Scientist: What is the target, and where does the binder sit on it?

Colleague: The target is UPF0301 protein Pfl01_5311. A 65-residue minibinder lays two helices and the loop between them across a site made of strands, loops and helical segments, with both nonpolar and charged side chains. Every structure and every effect on binding discussed here is computed, not measured.

Scientist: The target sequence is: MKNVSPSYLKHHFLIAMPHMADPNFAHTLTYIVEHTANGAMGLVVNRPQELNLADILEQLRPDIDPPALCQHVPIFIGGPVQTDRGFVLHPAGKTFQATVELEGDLALSTSQDVLFAIADGVGPAKSVITLGYAGWEAGQLEAELADNAWLTCPYDADILFNTSSELRLEAAARHLGINLSLLTSQAGHA

The starting binder is: REYYSREEAMRRIQEFFPRRAERNARGEIPSEGYAFYDPDDPDDEEDREFWELLEDMLDEERRRQ

Predicted complex (target, then binder):
């Protein structure tokens, strides 16, 4: 008897395989916030944009000059859905107006007060601030996994908070003992 | 307020999956500004609804029977 329970990927990273052609996901590392039979939601965590926290704060509280350090806090493209909607991944401990604690001492906040706390020096010590998210319909992520679009690894706080964004994809692949360049070389070199 | 099950909240969040992905793939900043939830703003009804679905999906304590 071969019974296979669905393997859901909440609190995992998706590692885009080198042949991923979708421009929303090519060369991305995505943190999966939730994955059920009815779909999945994730945040891309390795696509910084020129936008920074100071830019956002100028819109949210225009009467207050943002501290200079906010110019060095990048904003990430979290995915193609609702690209004006913000999310903050941060270590658990501090709770904001719209905070959910996730597994592994990770938290997700969507309220503007977390940004003010970061600016005022009383926020979480680490954060990944995104605009937009990635969404999968029921069965879609499972089909993509069956087609080898993704590798997966469990969440790792060092990858998210202690690895520069340019290196996060390679760091996640290395957790699996995989060199993504070798996969491309084997397919691309005749 | 009414609480959705984890599965129902995931299903309803998918109603926010518009087909506007191409604009974002080019890195364009939305002209409408940025939507970080402000619970004190009465015009944040869509953001409140989205947050409540996200909370129902993820926060097991809020889903207690």
């Amino acid at each position: 008897m071969k019974n296979v329970s669905p393997s859901y990927l909440k609190h995992h990273f998706l590692i885009a395989m080198p042949h991923m052609a979708d421009p929303n996901f090519a060369h991305t590392l995505t943190y999966i916030v939730e994955h059920t039979a009815n779909g999945a939601m994730g945040l891309v965590v390795n696509r910084p944009q020129e936008l920074n926290l100071a830019d956002i704060l100028e819109q949210l509280r225009p009467d207050i000059d943002p501290p200079a350090l906010c110019q060095h806090v990048p904003i990430f493209i979290g995915g193609p859905v609702q690209t004006d909607r913000g999310f903050v991944l941060h270590p658990a401990g501090k709770t904001f107006q719209a905070t959910v604690e996730l597994e592994g001492d990770l938290a997700l906040s969507t309220s503007q007060d977390v940004l003010f706390a970061i600016a005022d020096g009383v926020g979480p010590a680490k954060s990944v601030i995104t605009l937009g998210y990635a969404g999968w319909e029921a069965g879609q992520l499972e089909a993509e996994l069956a087609d080898n679009a993704w590798l997966t690894c469990p969440y790792d706080a060092d990858i998210l908070f202690n690895t520069s964004s340019e290196l996060r994809l390679e760091a996640a692949a290395r957790h699996l003992g995989i060199n993504l360049s070798l996969l491309t070389s084997q397919a691309g070199h005749a | 307020r009414e609480y959705y099950s984890r599965e129902e909240a995931m299903r309803r969040i998918q109603e926010f999956f518009p087909r506007r992905a191409e604009r974002n793939a080019r890195g364009e900043i939305p002209s409408e500004g940025y939507a970080f939830y402000d619970p004190d703003d009465p015009d944040d009804e869509e953001d409140r609804e989205f947050w409540e679905l996200l909370e129902d999906m993820l926060d097991e304590e809020r889903r207690r029977q």

What happens with binder Met10 to Arg?

Colleague: Met10, in the first helix, rests against target Glu34, Asn38, Gly39 and Ala40. The edit is predicted to be severely deleterious, so the starting design remains the current lead. The model cannot place this candidate reliably. Possibly a spot that fits a flexible, nonpolar methionine cannot accommodate arginine's larger, charged tip.

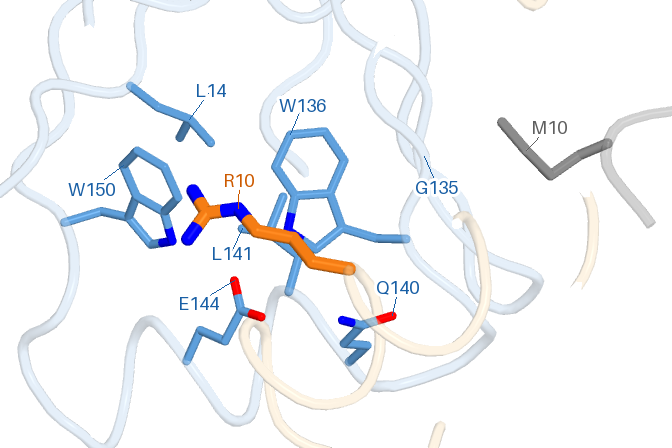
Met10 to Arg is laid onto the earlier design's pose, with the old side chain gray, the new one orange and target residues, including Trp136, Gln140 and Glu144, blue. Here and below, any dashes link polar atoms that lie close in one sampled model; a bond that most other predictions lack is treated as absent in the text.

Scientist: What about Asn24 to Arg, further along that helix?

Colleague: Asn24 only grazes target Thr83. This candidate ranks far higher and becomes the current lead. Arg24 forms a salt bridge with target Asp84, probably because its long, positive side chain reaches a carboxylate that asparagine cannot. The gain comes even though binder Arg11 loses contact with target Asn38, and binder Phe17 with target Tyr133 and Gly135.

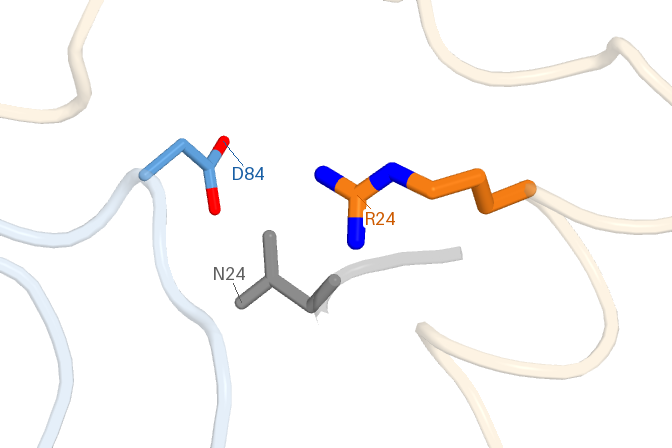
Asn24 to Arg is shown near target Asp84, with the old binder laid onto the new pose.

Scientist: With Arg24 in place, how does Glu32 to Ser fare?

Colleague: Glu32 lies in the binder's loop, in marginal contact with target Gln59. The edit is predicted to be neutral and is not carried forward. Serine is just as loosely associated with Gln59, which suggests that neither side chain contributes much.

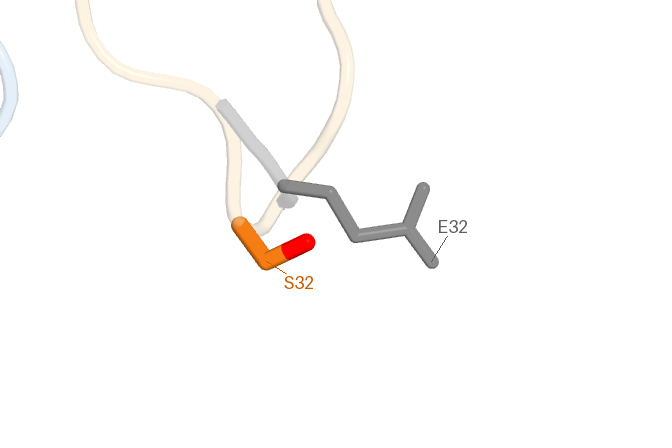
Glu32 to Ser is shown with no target residue close enough to draw.

Scientist: And Tyr34 to Pro, in the same loop?

Colleague: Tyr34 lies against target Leu51, Ile56, Gln59 and Leu131. By the model, the candidate is much less likely to bind. Proline trades those partners for target Leu60, and added contacts at binder Phe36 do not compensate. Its small ring probably cannot cover this largely nonpolar patch, and it may also constrain the loop's backbone.

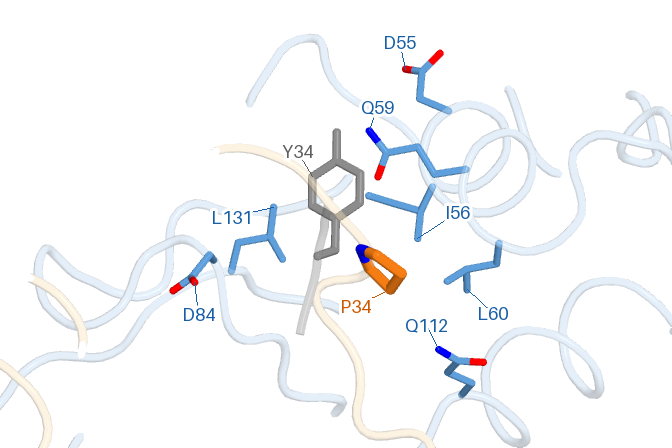
Tyr34 to Pro is shown among target residues including Ile56, Gln59, Leu60 and Leu131.

Scientist: What does Leu54 to Phe do?

Colleague: Leu54, in the binder's second helix, touches target Met41. This candidate ranks lower, so leucine stays. Phenylalanine keeps Met41 and also reaches target Phe87, Leu108 and Thr110, so the contacts alone do not explain the drop. The ring may crowd the space, since touching more residues need not mean fitting better.

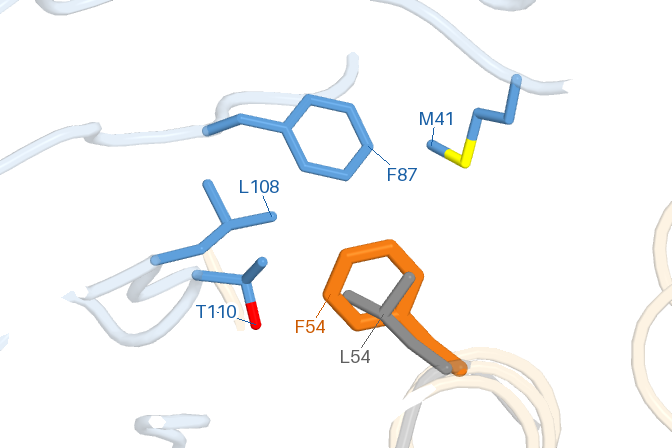
Leu54 to Phe is shown with target Met41, Phe87, Leu108 and Thr110.

Scientist: How about Arg20 to Met, in the first helix?

Colleague: Arg20 contacts target Gln82 and forms a salt bridge with Asp84, while sitting near the like charge of target Arg85. The candidate is expected to be a weaker binder. Methionine finds no lasting partner on the target. Target Gln112 also loses its hydrogen bond with the backbone of binder Phe36 and gains one with binder Asp38. The salt bridge seems to be worth more than any relief from repulsion.

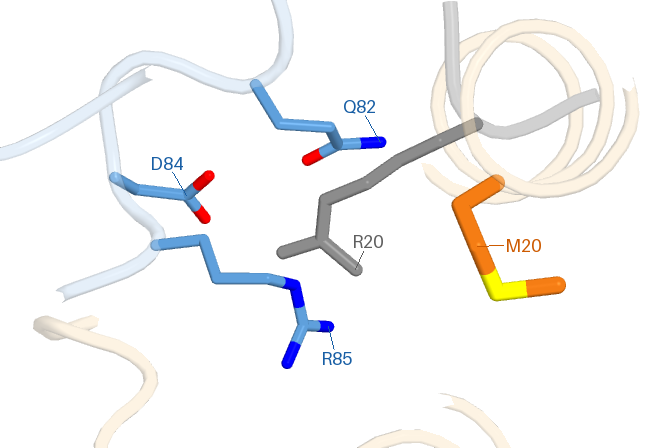
Arg20 to Met is shown beside target Gln82, Asp84 and Arg85.

Scientist: What is the prediction for Phe16 to Trp?

Colleague: Phe16, also in the binder's first helix, just brushes target Gln82 in the current lead. The edit is predicted to be tolerated but brings no advantage, so phenylalanine stays. Tryptophan sits more fully against Gln82, but extra contact with that polar side chain apparently adds little.

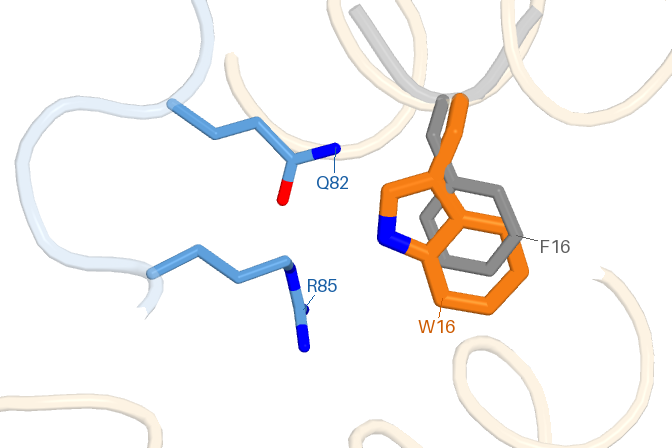
Phe16 to Trp is shown with target Gln82 and Arg85.

Scientist: And Glu46 to Asp, in the second helix?

Colleague: Glu46 makes only glancing contact with target Arg85. The edit is predicted to be beneficial, and Asp46 joins Arg24 in the current lead. Aspartate forms a salt bridge with Arg85. Because the charge is unchanged, the likely reason is geometry: the shorter side chain may hold its carboxylate in a better position, with less flexibility to lose.

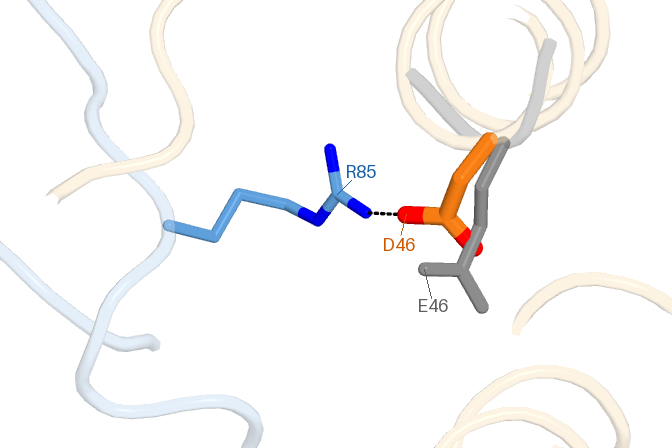
Glu46 to Asp is shown next to target Arg85.

Scientist: What about Phe50 to Ile, a turn further on?

Colleague: Phe50 nestles among target Arg85, Phe87 and Tyr133. This candidate ranks far lower, and the model finds no dependable placement for it. A flat ring can lie against both aromatic neighbours and the face of an arginine. Isoleucine is also hydrophobic, but probably lacks the reach and shape for that.

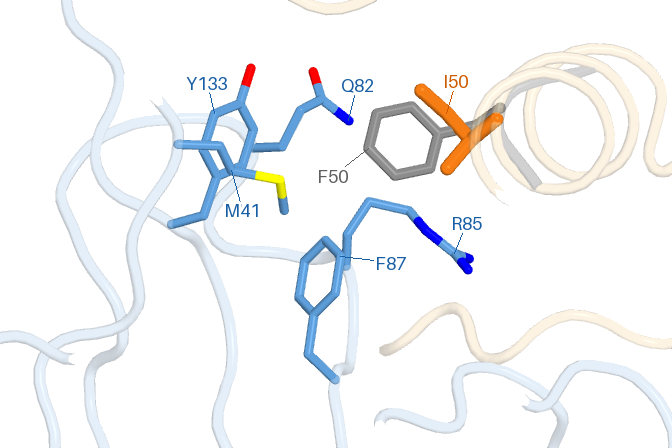
Phe50 to Ile is shown with target residues including Arg85, Phe87 and Tyr133.

Scientist: Back in the loop, how does Ala35 to Glu do?

Colleague: The backbone of Ala35 hydrogen-bonds to the backbones of target Asp84 and Gly86, and the residue touches target Arg85. The edit is predicted to be damaging. Those bonds persist, but glutamate now lies against Asp84, where the negative charges may repel. Target Gln112 again exchanges its bond to the binder's Phe36 backbone for one to Asp38.

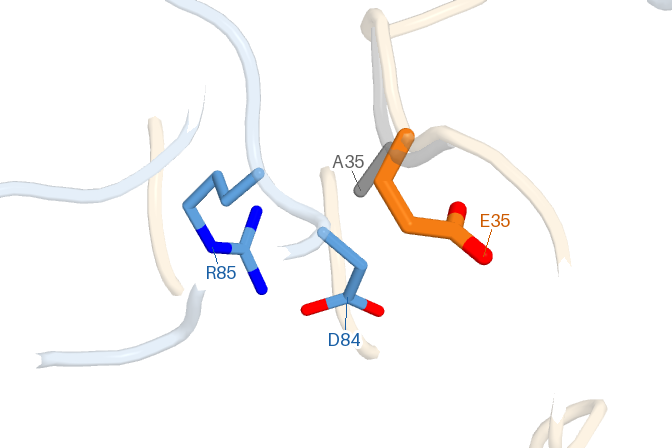
Ala35 to Glu is shown beside target Asp84 and Arg85.

Scientist: And Ala35 to Leu?

Colleague: This replaces the same alanine, beside target Arg85, with a larger, uncharged residue. The candidate is less likely to bind, by the model. Leucine keeps the backbone pairing and touches target Asp84 and Arg85, yet the same exchange occurs at target Gln112. Charge therefore cannot explain both results, and added bulk may be nudging the loop out of position.

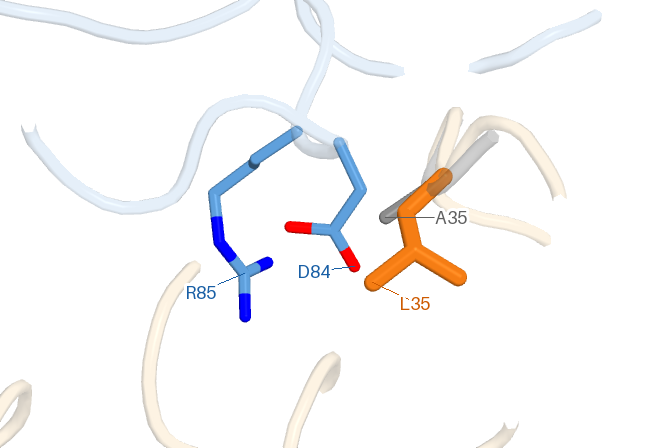
Ala35 to Leu is shown with target Asp84 and Arg85.

Scientist: What happens next door, with Phe36 to Thr?

Colleague: Phe36 is surrounded by target Ile56, Gly86, Gln112, Leu115, Ile129 and Leu131, and its backbone bonds to Gln112. The edit is predicted to be strongly deleterious. No trustworthy bound arrangement emerges, so new contacts cannot be described. Small, polar threonine would presumably leave this mostly hydrophobic pocket unfilled.

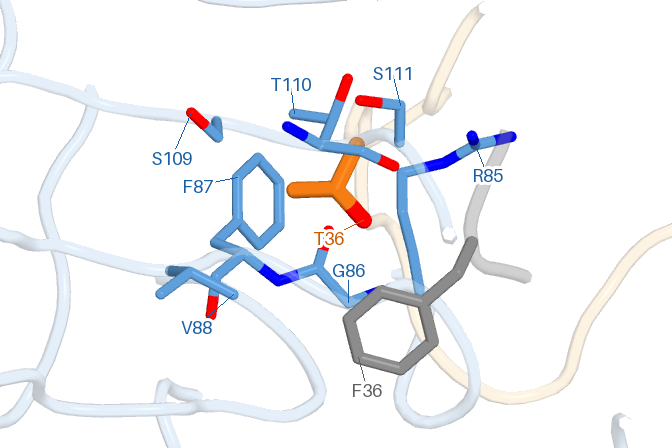
Phe36 to Thr is laid onto the earlier design's pose, near target residues including Gly86, Phe87, Val88 and Thr110.

Scientist: How does Tyr37 to Gln compare with the current lead?

Colleague: Tyr37, in the binder's loop, pairs its backbone with those of target Thr110 and Gln112. The candidate is expected to be a much weaker binder. Glutamine retains that pairing, adds a hydrogen bond to Thr110 and touches target Ser111. Contacts shift along the binder's first helix, and binder Trp51 loses target Ala98 and Thr99. The local contacts do not account for the drop, but the tyrosine ring may help position its neighbours, including Trp51.

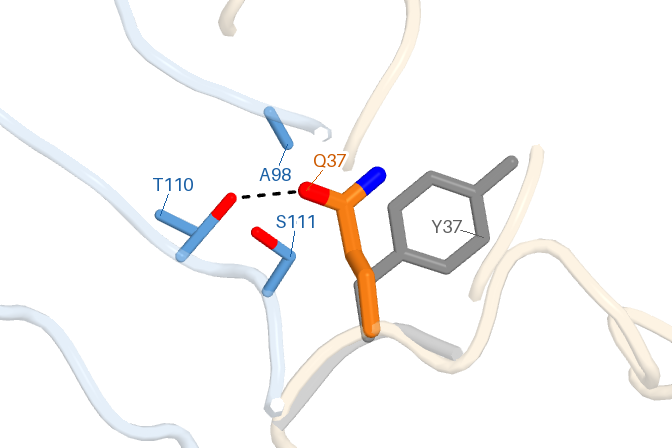
Tyr37 to Gln is shown with target Ala98, Thr110 and Ser111.

Scientist: What about Phe36 to His?

Colleague: Phe36 occupies the pocket lined by target Ile56, Leu115, Ile129 and Leu131. This candidate ranks far below the current lead. As with threonine, the model cannot settle on how it binds. Histidine is aromatic but smaller and more polar, which suggests that the pocket needs nonpolar bulk and that a ring alone is insufficient.

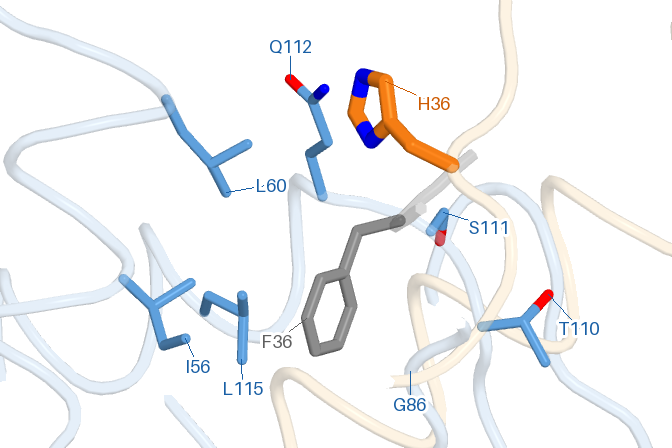
Phe36 to His is laid onto the earlier design's pose, among target residues including Ile56, Leu60, Gln112 and Leu115.

Scientist: And Ala35 to Tyr?

Colleague: Binder Ala35 still touches target Arg85 and pairs with the backbones of Asp84 and Gly86. The edit is predicted to be highly damaging. Tyrosine preserves the pairing and leans on Asp84, but the bond between binder Phe36's backbone and target Gln112 disappears. Glutamate and leucine lose that bond too, and the bulkiest replacement fares worst, which points to limited room.

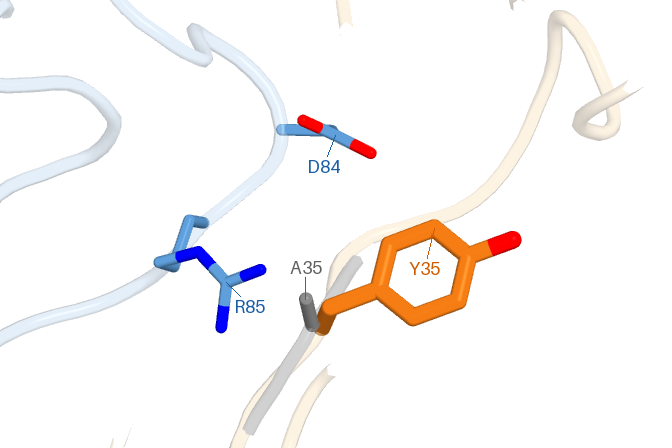
Ala35 to Tyr is shown next to target Asp84 and Arg85.

Scientist: What does Asp40 to Ser do?

Colleague: Asp40, in the binder's loop, has only a faint contact with target Gln97. The candidate ranks about level with the current lead, which keeps its aspartate. Serine has no consistent target partner, so this position appears peripheral to the interface.

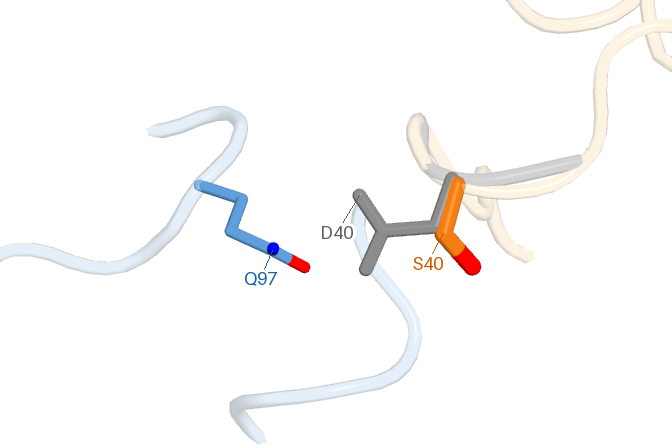
Asp40 to Ser is shown near target Gln97.

Scientist: How about Phe17 to Ala, in the first helix?

Colleague: Phe17 rests on target Val81 and Gln82. The edit is predicted to be advantageous, and this candidate becomes the current lead. Alanine keeps Gln82 and gives up Val81, so the contacts offer no clear reason for the gain. Perhaps the smaller side chain lets the helix settle more comfortably against this target loop.

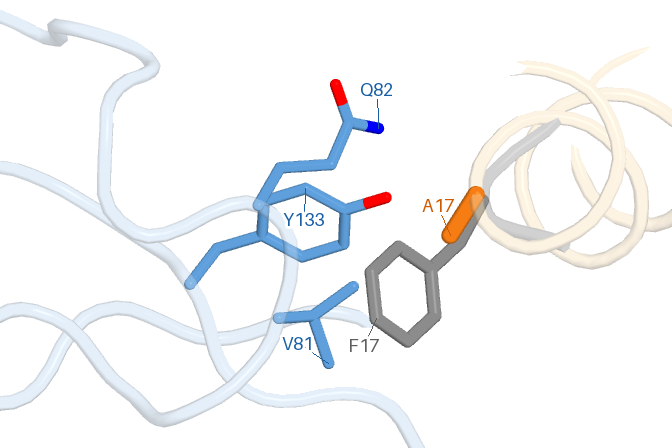
Phe17 to Ala is shown with target Val81, Gln82 and Tyr133.

Scientist: Which design ranks highest overall?

Colleague: The one combining Asn24 to Arg, Glu46 to Asp and Phe17 to Ala. It ranks far above the start, and its interface is predicted with confidence. Its sequence is: REYYSREEAMRRIQEFAPRRAERRARGEIPSEGYAFYDPDDPDDEDDREFWELLEDMLDEERRRQ

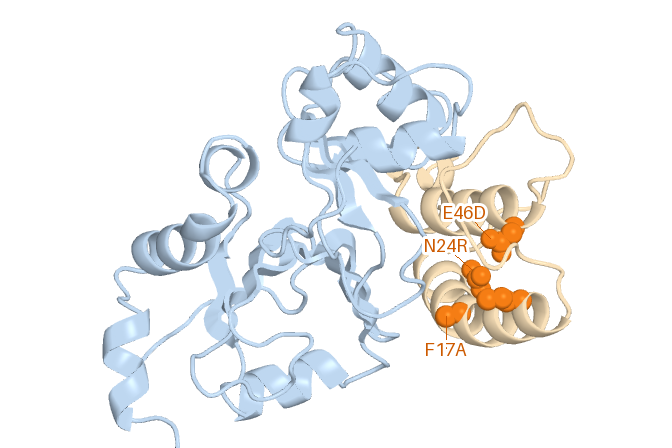
The whole final complex is shown with the target pale blue, the binder pale orange and the side chains that differ from the start as orange spheres.

Scientist: So what does this target want from a binder?

Colleague: The predictions favor a loop that pairs its backbone with the target's and carries well-fitted aromatic side chains. Binder Tyr34 covers the patch around target Leu51 and Ile56, and binder Phe36 fills the hydrophobic pocket by target Leu115 and Ile129. Binder Ala35 and Tyr37 supply the backbone pairing, with a small side chain preferred at 35 and tyrosine preferred over glutamine at 37.

On the helices, they favor complementary charges, with binder Arg20 and Arg24 facing target Asp84, and binder Asp46 and Asp47 facing target Arg85. They also favor methionine at binder position 10, an aromatic ring at 50, and the smaller options at 17 and 54, alanine and leucine.

They argue against arginine at binder position 10, removing the charge at 20, proline at 34, bulk at 35 and polar residues at 36. The edits at 16, 32 and 40 make little predicted difference. Across this site, the predictions favor matching shape and charge over simply adding contacts.